# Shaping a minibinder against P40896

An isoleucine in a surface loop of the target, UniProt P40896, sits where a strand, a loop and both helices of an 80-residue minibinder meet. All the structures and binding effects described here are computed predictions, and none comes from a laboratory measurement.

Target sequence: MLMPKSVALLRIRYTLEAALARGFTTVRDCGGAEGFLKAEIRQGSLNGPRLITCGHAISQTGGHGDLRSGALPASAFDSCSCHFGQVGVVADGVPECYKAAREEFRRGADFIKIMGGGGVASPTDKISNKQFCDDEIKALVDVANSYHTYVTAHAYTAEAIQNCIKLGVKGIEHGNLLDERTAELMAELGCYLTPTLVTYKVMGSDQFSAFLGPENSRKNTEVLYKGIDAMKIAQKKKVKICFGSDLLGPLYGYQTQEFRIRGKVQTTQEILLSATVTPAEMNGLGDKLGQIKPGFIADLLMMKSNPLDDITILDEPESNILFVMKEGRIY

Starting binder: GSKVRIEIYILVGTSPELAEKLKEALKELAKELGAKLEVEIRVENGIIKLEVKIDSPEAEKLAEEILMLLFELIYELMEE

Computed backbone of the complex, before any changes:
């Protein structure tokens, strides 16, 4: 959905403050949180989690991050500064991909997010689409490598995932339709998977399913049913799995339900590691974050009950979190 | 309540070094409070299990104070 940039920025502030209260002391944002927000949180001007940001997700024309109506002329959006909403930017061709990735790093991004395949909610693509040519993906990876960081990609299908990771993409967001061969390849290449099952459950519920429209509702249904199976496959093949929710706007309050959904397919220890150790390693912070050890940054939760006995207490943070500590400060 | 039992689990990425420091800090706290504290610590699979038994006329109040002191102590030990 399209919204003014100023409204989107204010919503991000409230979303980040609420996430900290729910126990998320570090958040990786895959579109919309610009790098300047990190400075505001570090200075104490804004209460929120530590941010790891990509700025804007990078999309081809007509791709998942391109939220323009198909009725708008292409010339209205040819400028390098053309943005519809805070989530994405459009780049076509190798030179534009270089520039788009470099611009995000200039603005403070920690990593690059790309749309490597089609989506559920976007107006002009299909889940089966491959997005970007190989040279474009390699250009984005080359820029990220020159900044000593990584590219992560939105992708659902086995074909889109394999294309991205063979070209050096390190992470896959969602991955609902991956197969065993793809999971084997991800594990062999040391790639990370961030499933986000809660967003499809929420959007498929009676309360919200009419919101999608017929084509997007069918897309959502396809990914909902396959996502649980894909996570089982990834777990069996020992893919490195991170925790994510992919919730937008007013739905952000449902983010902790991902813990409950994962409880059906992962052990409680696997879920805890997916939200702590594994994402810290993915982001080059495995020696500073995600563990309770001397020399690590003091991000701690004090809980009323042991989540190893019942993971669902993490889906009830208001009732179960006694204290949230980030960098030694209690919130 | 004159007797209280607390089970504390530290779940992610713990170390034997942290466990030993916690054990020593709790022994000193017991001396300062003059209460009967029995403390057991186990480290298994990266999890510290800490069991504290408090025998005192104010056992429930002491339990709350111990939880806050442990939280602050863990912070201090991580910053070393």
């Amino acid at each position: 959905m399209l919204m003014p940039k100023s409204v989107a920025l204010l919503r991000i502030r409230y979303t980040l403050e609420a996430a900290l209260a729910r126990g998320f002391t570090t958040v990786r944002d895959c579109g919309g949180a610009e790098g300047f927000l990190k400075a505001e949180i570090r200075q104490g001007s804004l209460n929120g989690p530590r941010l790891i940001t990509c700025g804007h997700a990078i999309s081809q024309t007509g791709g998942h991050g391109d939220l323009r109506s198909g009725a708008l002329p292409a010339s209205a959006f040819d400028s390098c500064s053309c943005h519809f909403g805070q989530v994405g930017v459009v780049a076509d061709g190798v030179p534009e991909c270089y520039k788009a990735a470099r611009e995000e790093f200039r603005r403070g991004a920690d990593f690059i997010k790309i749309m490597g395949g089609g989506g559920v909610a976007s107006p002009t693509d299909k889940i089966s689409n491959k997005q970007f040519c190989d040279d474009e993906i390699k250009a984005l990876v080359d820029v990220a490598n020159s900044y000593h960081t990584y590219v992560t990609a939105h992708a659902y299908t086995a074909e889109a995932i394999q294309n991205c990771i063979k070209l050096g993409v390190k992470g896959i967001e969602h991955g609902n339709l991956l197969d065993e061969r793809t999971a084997e390849l991800m594990a062999e290449l040391g790639c990370y998977l961030t499933p986000t099952l809660v967003t499809y459950k929420v959007m498929g519920s009676d309360q919200f399913s009419a919101f999608l429209g017929p084509e997007n509702s069918r897309k959502n249904t396809e990914v909902l049913y396959k996502g649980i199976d894909a996570m089982k496959i990834a777990q069996k093949k020992k893919v490195k799995i991170c925790f994510g929710s992919d919730l937008l706007g007013p739905l952000y309050g449902y983010q902790t339900q991902e813990f409950r959904i994962r409880g059906k397919v992962q052990t409680t220890q696997e879920i805890l590691l997916s939200a702590t150790v594994t994402p810290a390693e993915m982001n080059g912070l495995g020696d500073k974050l995600g563990q309770i050890k001397p020399g690590f940054i003091a991000d701690l939760l004090m809980m009323k009950s042991n989540p190893l006995d019942d993971i669902t207490i993490l889906d009830e943070p208001e009732s179960n979190i006694l204290f949230v500590m980030k960098e030694g400060r209690i919130y | 309540g004159s007797k209280v039992r607390i089970e504390i689990y530290i779940l992610v990425g713990t170390s034997p070094e942290l466990a030993e420091k916690l054990k020593e800090a709790l022994k000193e706290l017991a001396k300062e409070l003059g209460a009967k504290l029995e403390v057991e610590i186990r480290v298994e699979n990266g999890i510290i299990k800490l069991e504290v038994k408090i025998d005192s006329p104010e056992a429930e109040k002491l339990a709350e104070e111990i939880l806050m002191l442990l939280f602050e102590l863990i912070y201090e030990l991580m910053e070393e």

That isoleucine is I292. At the start, binder residues I10, L18 and M78 rest against it, and V12 forms a backbone hydrogen bond with it. The binder's first strand also reaches target N306 through L308, while its second helix lays F71 across a hydrophobic patch that includes target L300, M302 and F323.

## The first strand and its loop

The binder with E7T and T14V is predicted to bind far less avidly than the starting design. Beforehand, E7 in the first strand has no lasting contact with the target, and T14 in the following loop only grazes target I292 and K293. The variant cannot be placed reliably on the target, and such slim contacts do not explain why. Neither substitution is kept.

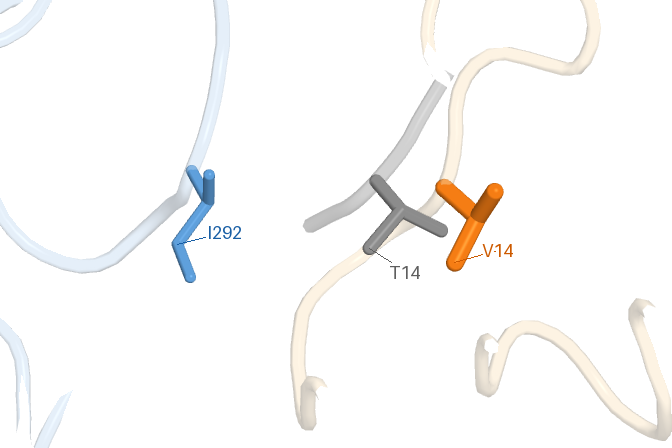
T14V beside target I292, with the old side chain in gray, the new one in orange and the target in blue. Throughout, dashed lines are the polar contacts of just the one model drawn; only those that persist from model to model count as bonds in the text.

When the V12D and T14V variant is set against the starting design, its predicted binding is far inferior. The backbone bond from V12 to target I292 and the light touch of T14 give way to an uncertain binding arrangement. Aspartate may be costly here because a charge must shed water to approach a largely nonpolar surface, although the substitutions are not tested separately. Both are dropped.

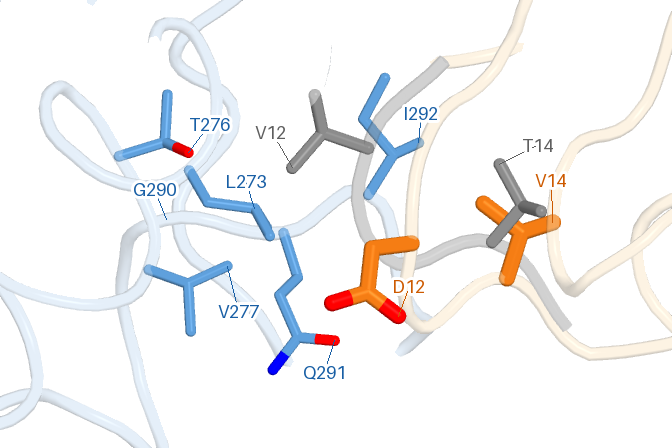
V12D and T14V with target L273, T276, V277, G290, Q291 and I292.

## The second helix

Relative to the starting design, M78L makes the modelled interaction weaker. Near the end of the second helix, methionine lies against target I292, F296, A298 and L300. Leucine preserves the backbone hydrogen bond to target G295 but trades F296 for K293, and binder Y9 loses target N306. The flexible, unbranched methionine probably fits this hollow better, and it stays.

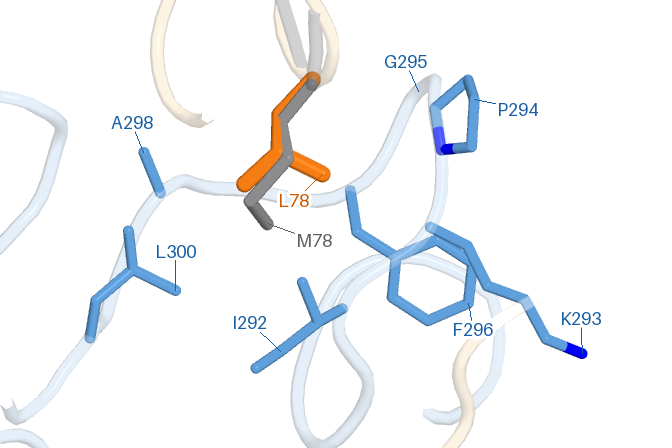
M78L among target I292, K293, P294, G295, F296, A298 and L300.

Versus the starting design, the K61R variant is expected to be about as good a binder. Neither side chain holds a contact with the target from this second-helix position, and the positive charge is conserved. Binder Y9 again leaves target N306, this time without evident cost. The starting design remains the best so far.

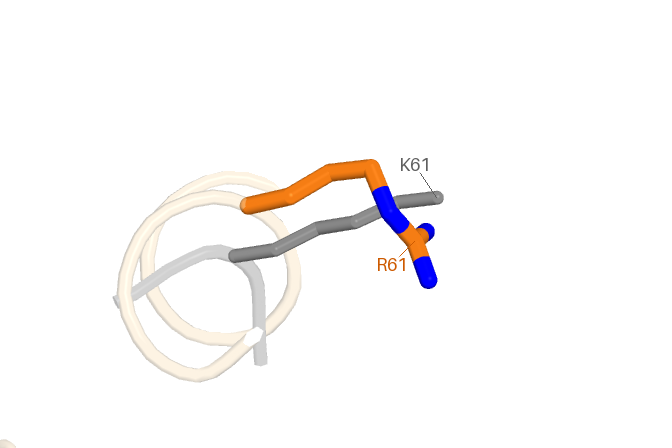
K61R, with no target residue near enough to be drawn.

## Where the strand meets the target

The L11F and V12P variant is a stronger predicted binder than the starting design. At the strand's end, L11 touches target P307 and L308, whereas phenylalanine retains L308 and reaches Q269, L272 and L273. Proline keeps the backbone bond to target I292 and adds packing against L273 and V277, while binder I47 gains target L308. The aromatic ring plausibly covers more nonpolar surface and proline may stiffen the loop, but neither can be credited alone. The pair is carried forward as the best design so far.

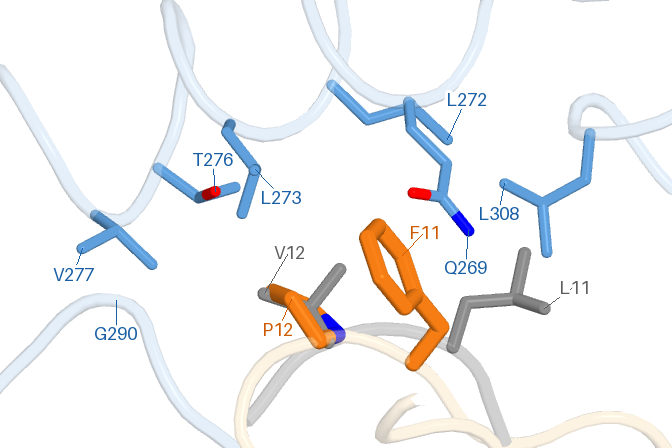
L11F and V12P with target Q269, L272, L273, T276, V277, G290 and L308.

With E7T added, the binder is expected to bind about as avidly as the best design so far. Neither glutamate nor threonine engages the target from this strand position. Binder F11 picks up target P307 and binder P12 picks up T276, which shows that extra contacts need not improve a prediction. E7 is retained.

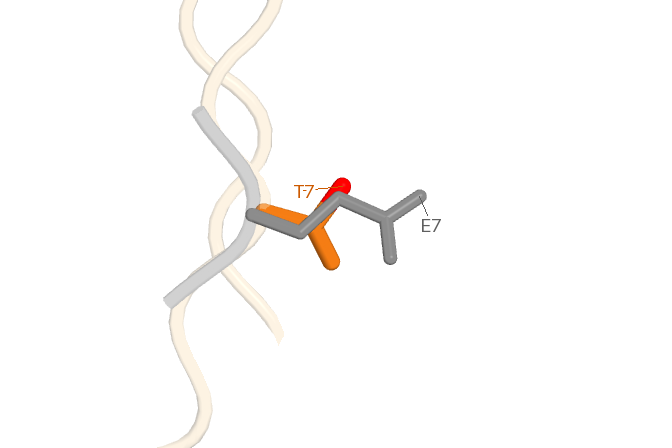
E7T, with no target residue within drawing range.

Set against the best design so far, the Y9S, L67F and M78K variant shows far inferior computed binding. Before the change, strand residue Y9 leans on target N306, second-helix residue L67 brushes M302, and M78 fills its hollow. Afterward, no dependable placement emerges. Putting a charged lysine in that nonpolar hollow is a likely penalty, but removing the tyrosine ring or enlarging position 67 could also contribute. All three are discarded.

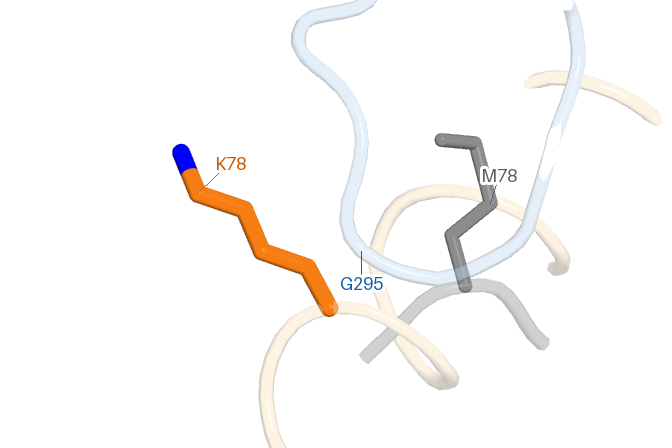
M78K near target G295, with the old binder superimposed on the new pose.

Relative to the best design so far, I10V with L50F makes the predicted interaction neither stronger nor weaker. Valine, branched like isoleucine and similarly suited to a strand, still reaches target I292. Position 50 in the third strand stays out of the interface with either side chain. Binder P12 exchanges target L273 for Q291, and T14 gains hydrogen bonds to target Q291 and K293, which may merely replace bonds to water. The pair is not adopted.

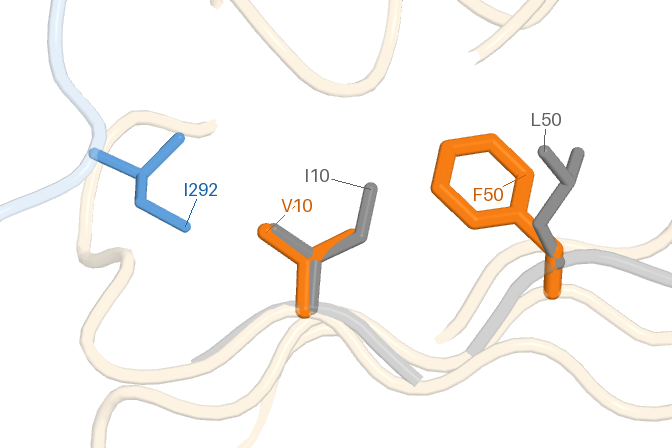
I10V and L50F, shown with target I292.

## The loop and the surrounding scaffold

Versus the best design so far, the E7T and T14V variant is modelled as a roughly equal binder. Position 7 remains uninvolved, while valine turns the glancing contact at position 14 into packing against target I292. The same pair is very damaging in the starting design, so F11 and P12 appear to make the binder more tolerant: a substitution's effect depends on its background. The best design is unchanged.

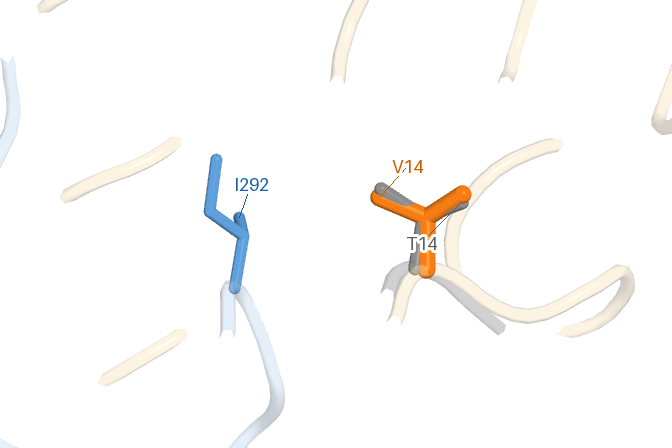
T14V next to target I292.

The T14V, S15D and A63R variant is predicted to be a far stronger binder than the best design so far. V14 again settles against target I292. Where S15 only skims target P294, D15 makes a backbone hydrogen bond with I292 and lies against K293. Position 63 in the second helix has no regular target partner before or after.

The strand also adjusts. Binder Y9 gains a backbone bond to target M303 and contact with S305, and binder I8 meets M302, although F11 loses target L308 and P12 loses L273 and V277. Better backbone pairing may explain the gain, but it cannot be assigned to a single substitution. All three are carried forward.

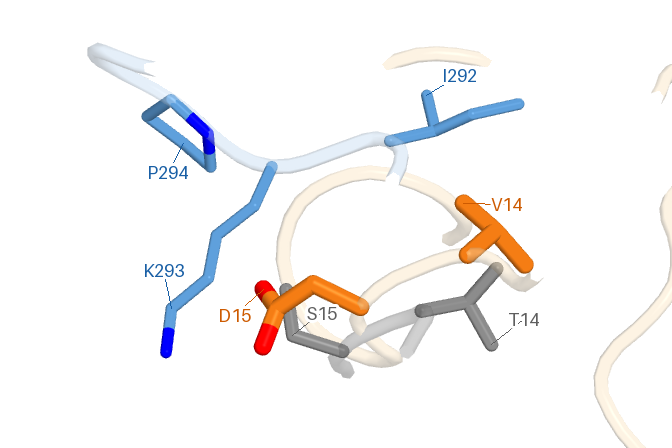
S15D and T14V alongside target I292, K293 and P294.

The binder with K3E and L69E is expected to bind far less avidly than the best design so far. Neither position, in the first strand and second helix respectively, has a persistent target contact in either form. Yet the binder shifts: F11 gains target Q269, L273 and L308, while I8 loses M302 and Y9 loses both its M303 bond and S305. The added negative charge might disturb the binder indirectly, but local contacts do not reveal the cause. This variant is set aside.

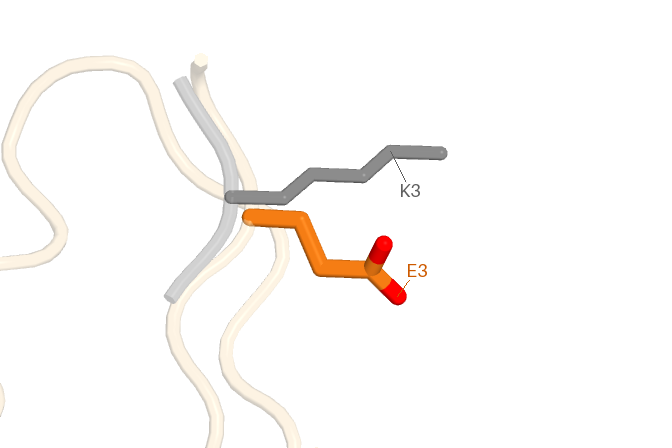
K3E, with the old binder overlaid on the new pose and no target residue close enough to show.

When the D15S, L33F, K49R, M68K and L69E variant is set against the best design so far, its computed binding is slightly superior. The restored serine keeps the bond to target I292 and the contact with K293, so neither requires aspartate. K68 touches target F323 and I330 as methionine did, presumably through the nonpolar stem of lysine. Positions 33 in the first helix, 49 in the third strand and 69 remain outside the interface. Elsewhere, binder E17 gains target P294 and binder L67 gains F323.

The source of the small gain is unresolved, though L69E is evidently tolerated in this company. This variant becomes the best design so far.

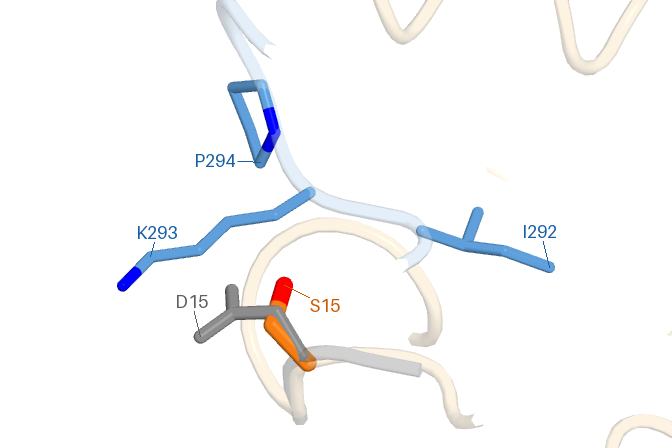
D15S with target I292, K293 and P294.

## The rim of the interface

Relative to the best design so far, N45A leaves the modelled interaction essentially unchanged. Asparagine in this binder loop only just reaches target L308, and alanine sits similarly lightly against Q269 and L308, suggesting that little depends on the amide. Binder F71 adds target V324 without clear benefit. N45 stays.

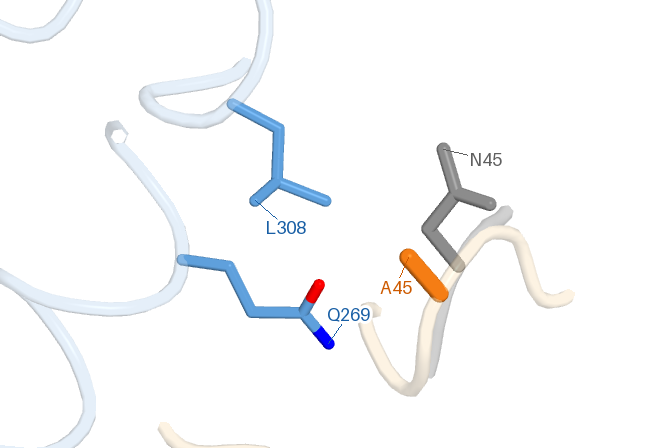
N45A near target Q269 and L308.

Versus the best design so far, the R63W variant is predicted to be the weaker binder. Neither side chain makes sustained contact with the target, yet packing changes elsewhere. Binder I10 moves from target I292 to L300, E64 loses target F323 and L67 loses M302, while binder I8 and L70 gain L322 and M302 respectively. Replacing a charged residue with a bulky ring may alter how the helix sits, though no direct contact explains it. R63 is retained.

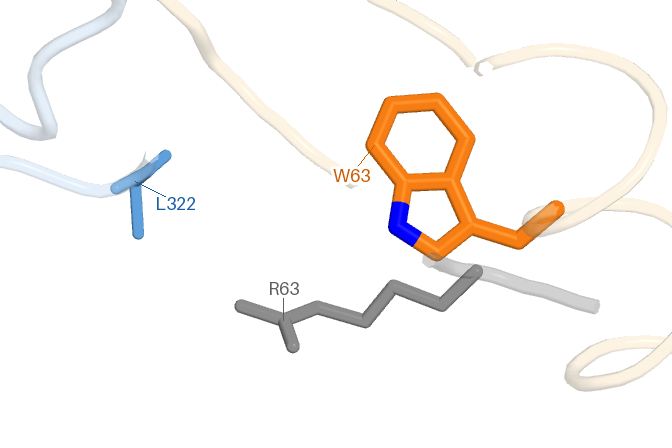
R63W with target L322.

## The whole interface

The best design overall carries L11F, V12P, T14V, L33F, K49R, A63R, M68K and L69E. It is predicted to bind far better than the starting design, and its interface is modelled with confidence.

Final binder: GSKVRIEIYIFPGVSPELAEKLKEALKELAKEFGAKLEVEIRVENGIIRLEVKIDSPEAEKLREEILKELFELIYELMEE

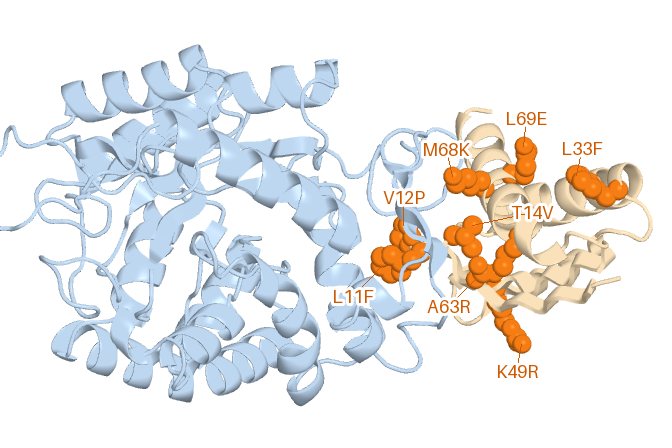
The final complex, with the target in pale blue, the binder in pale orange and side chains that differ from the start as orange spheres.

The predictions favor a binder whose strand and loop pair with the target's backbone: Y9 with target M303, F11 with L301, and G13 and S15 with I292. Around these bonds they favor a branched nonpolar residue at binder position 10 and an aromatic ring at 11 together with proline at 12. Valine suits position 14 in this setting, and position 15 accepts serine or aspartate.

On the second helix, the favored design spreads F71, I74 and Y75 over the hydrophobic surface around target L300 and M325, with methionine preferred to leucine at binder position 78 and arginine to tryptophan at 63. The predictions argue against combinations that put charge at positions 12 or 78, although lysine is accommodated at 68. They also counsel care away from the interface, where substitutions can unsettle the strand pairing without touching the target.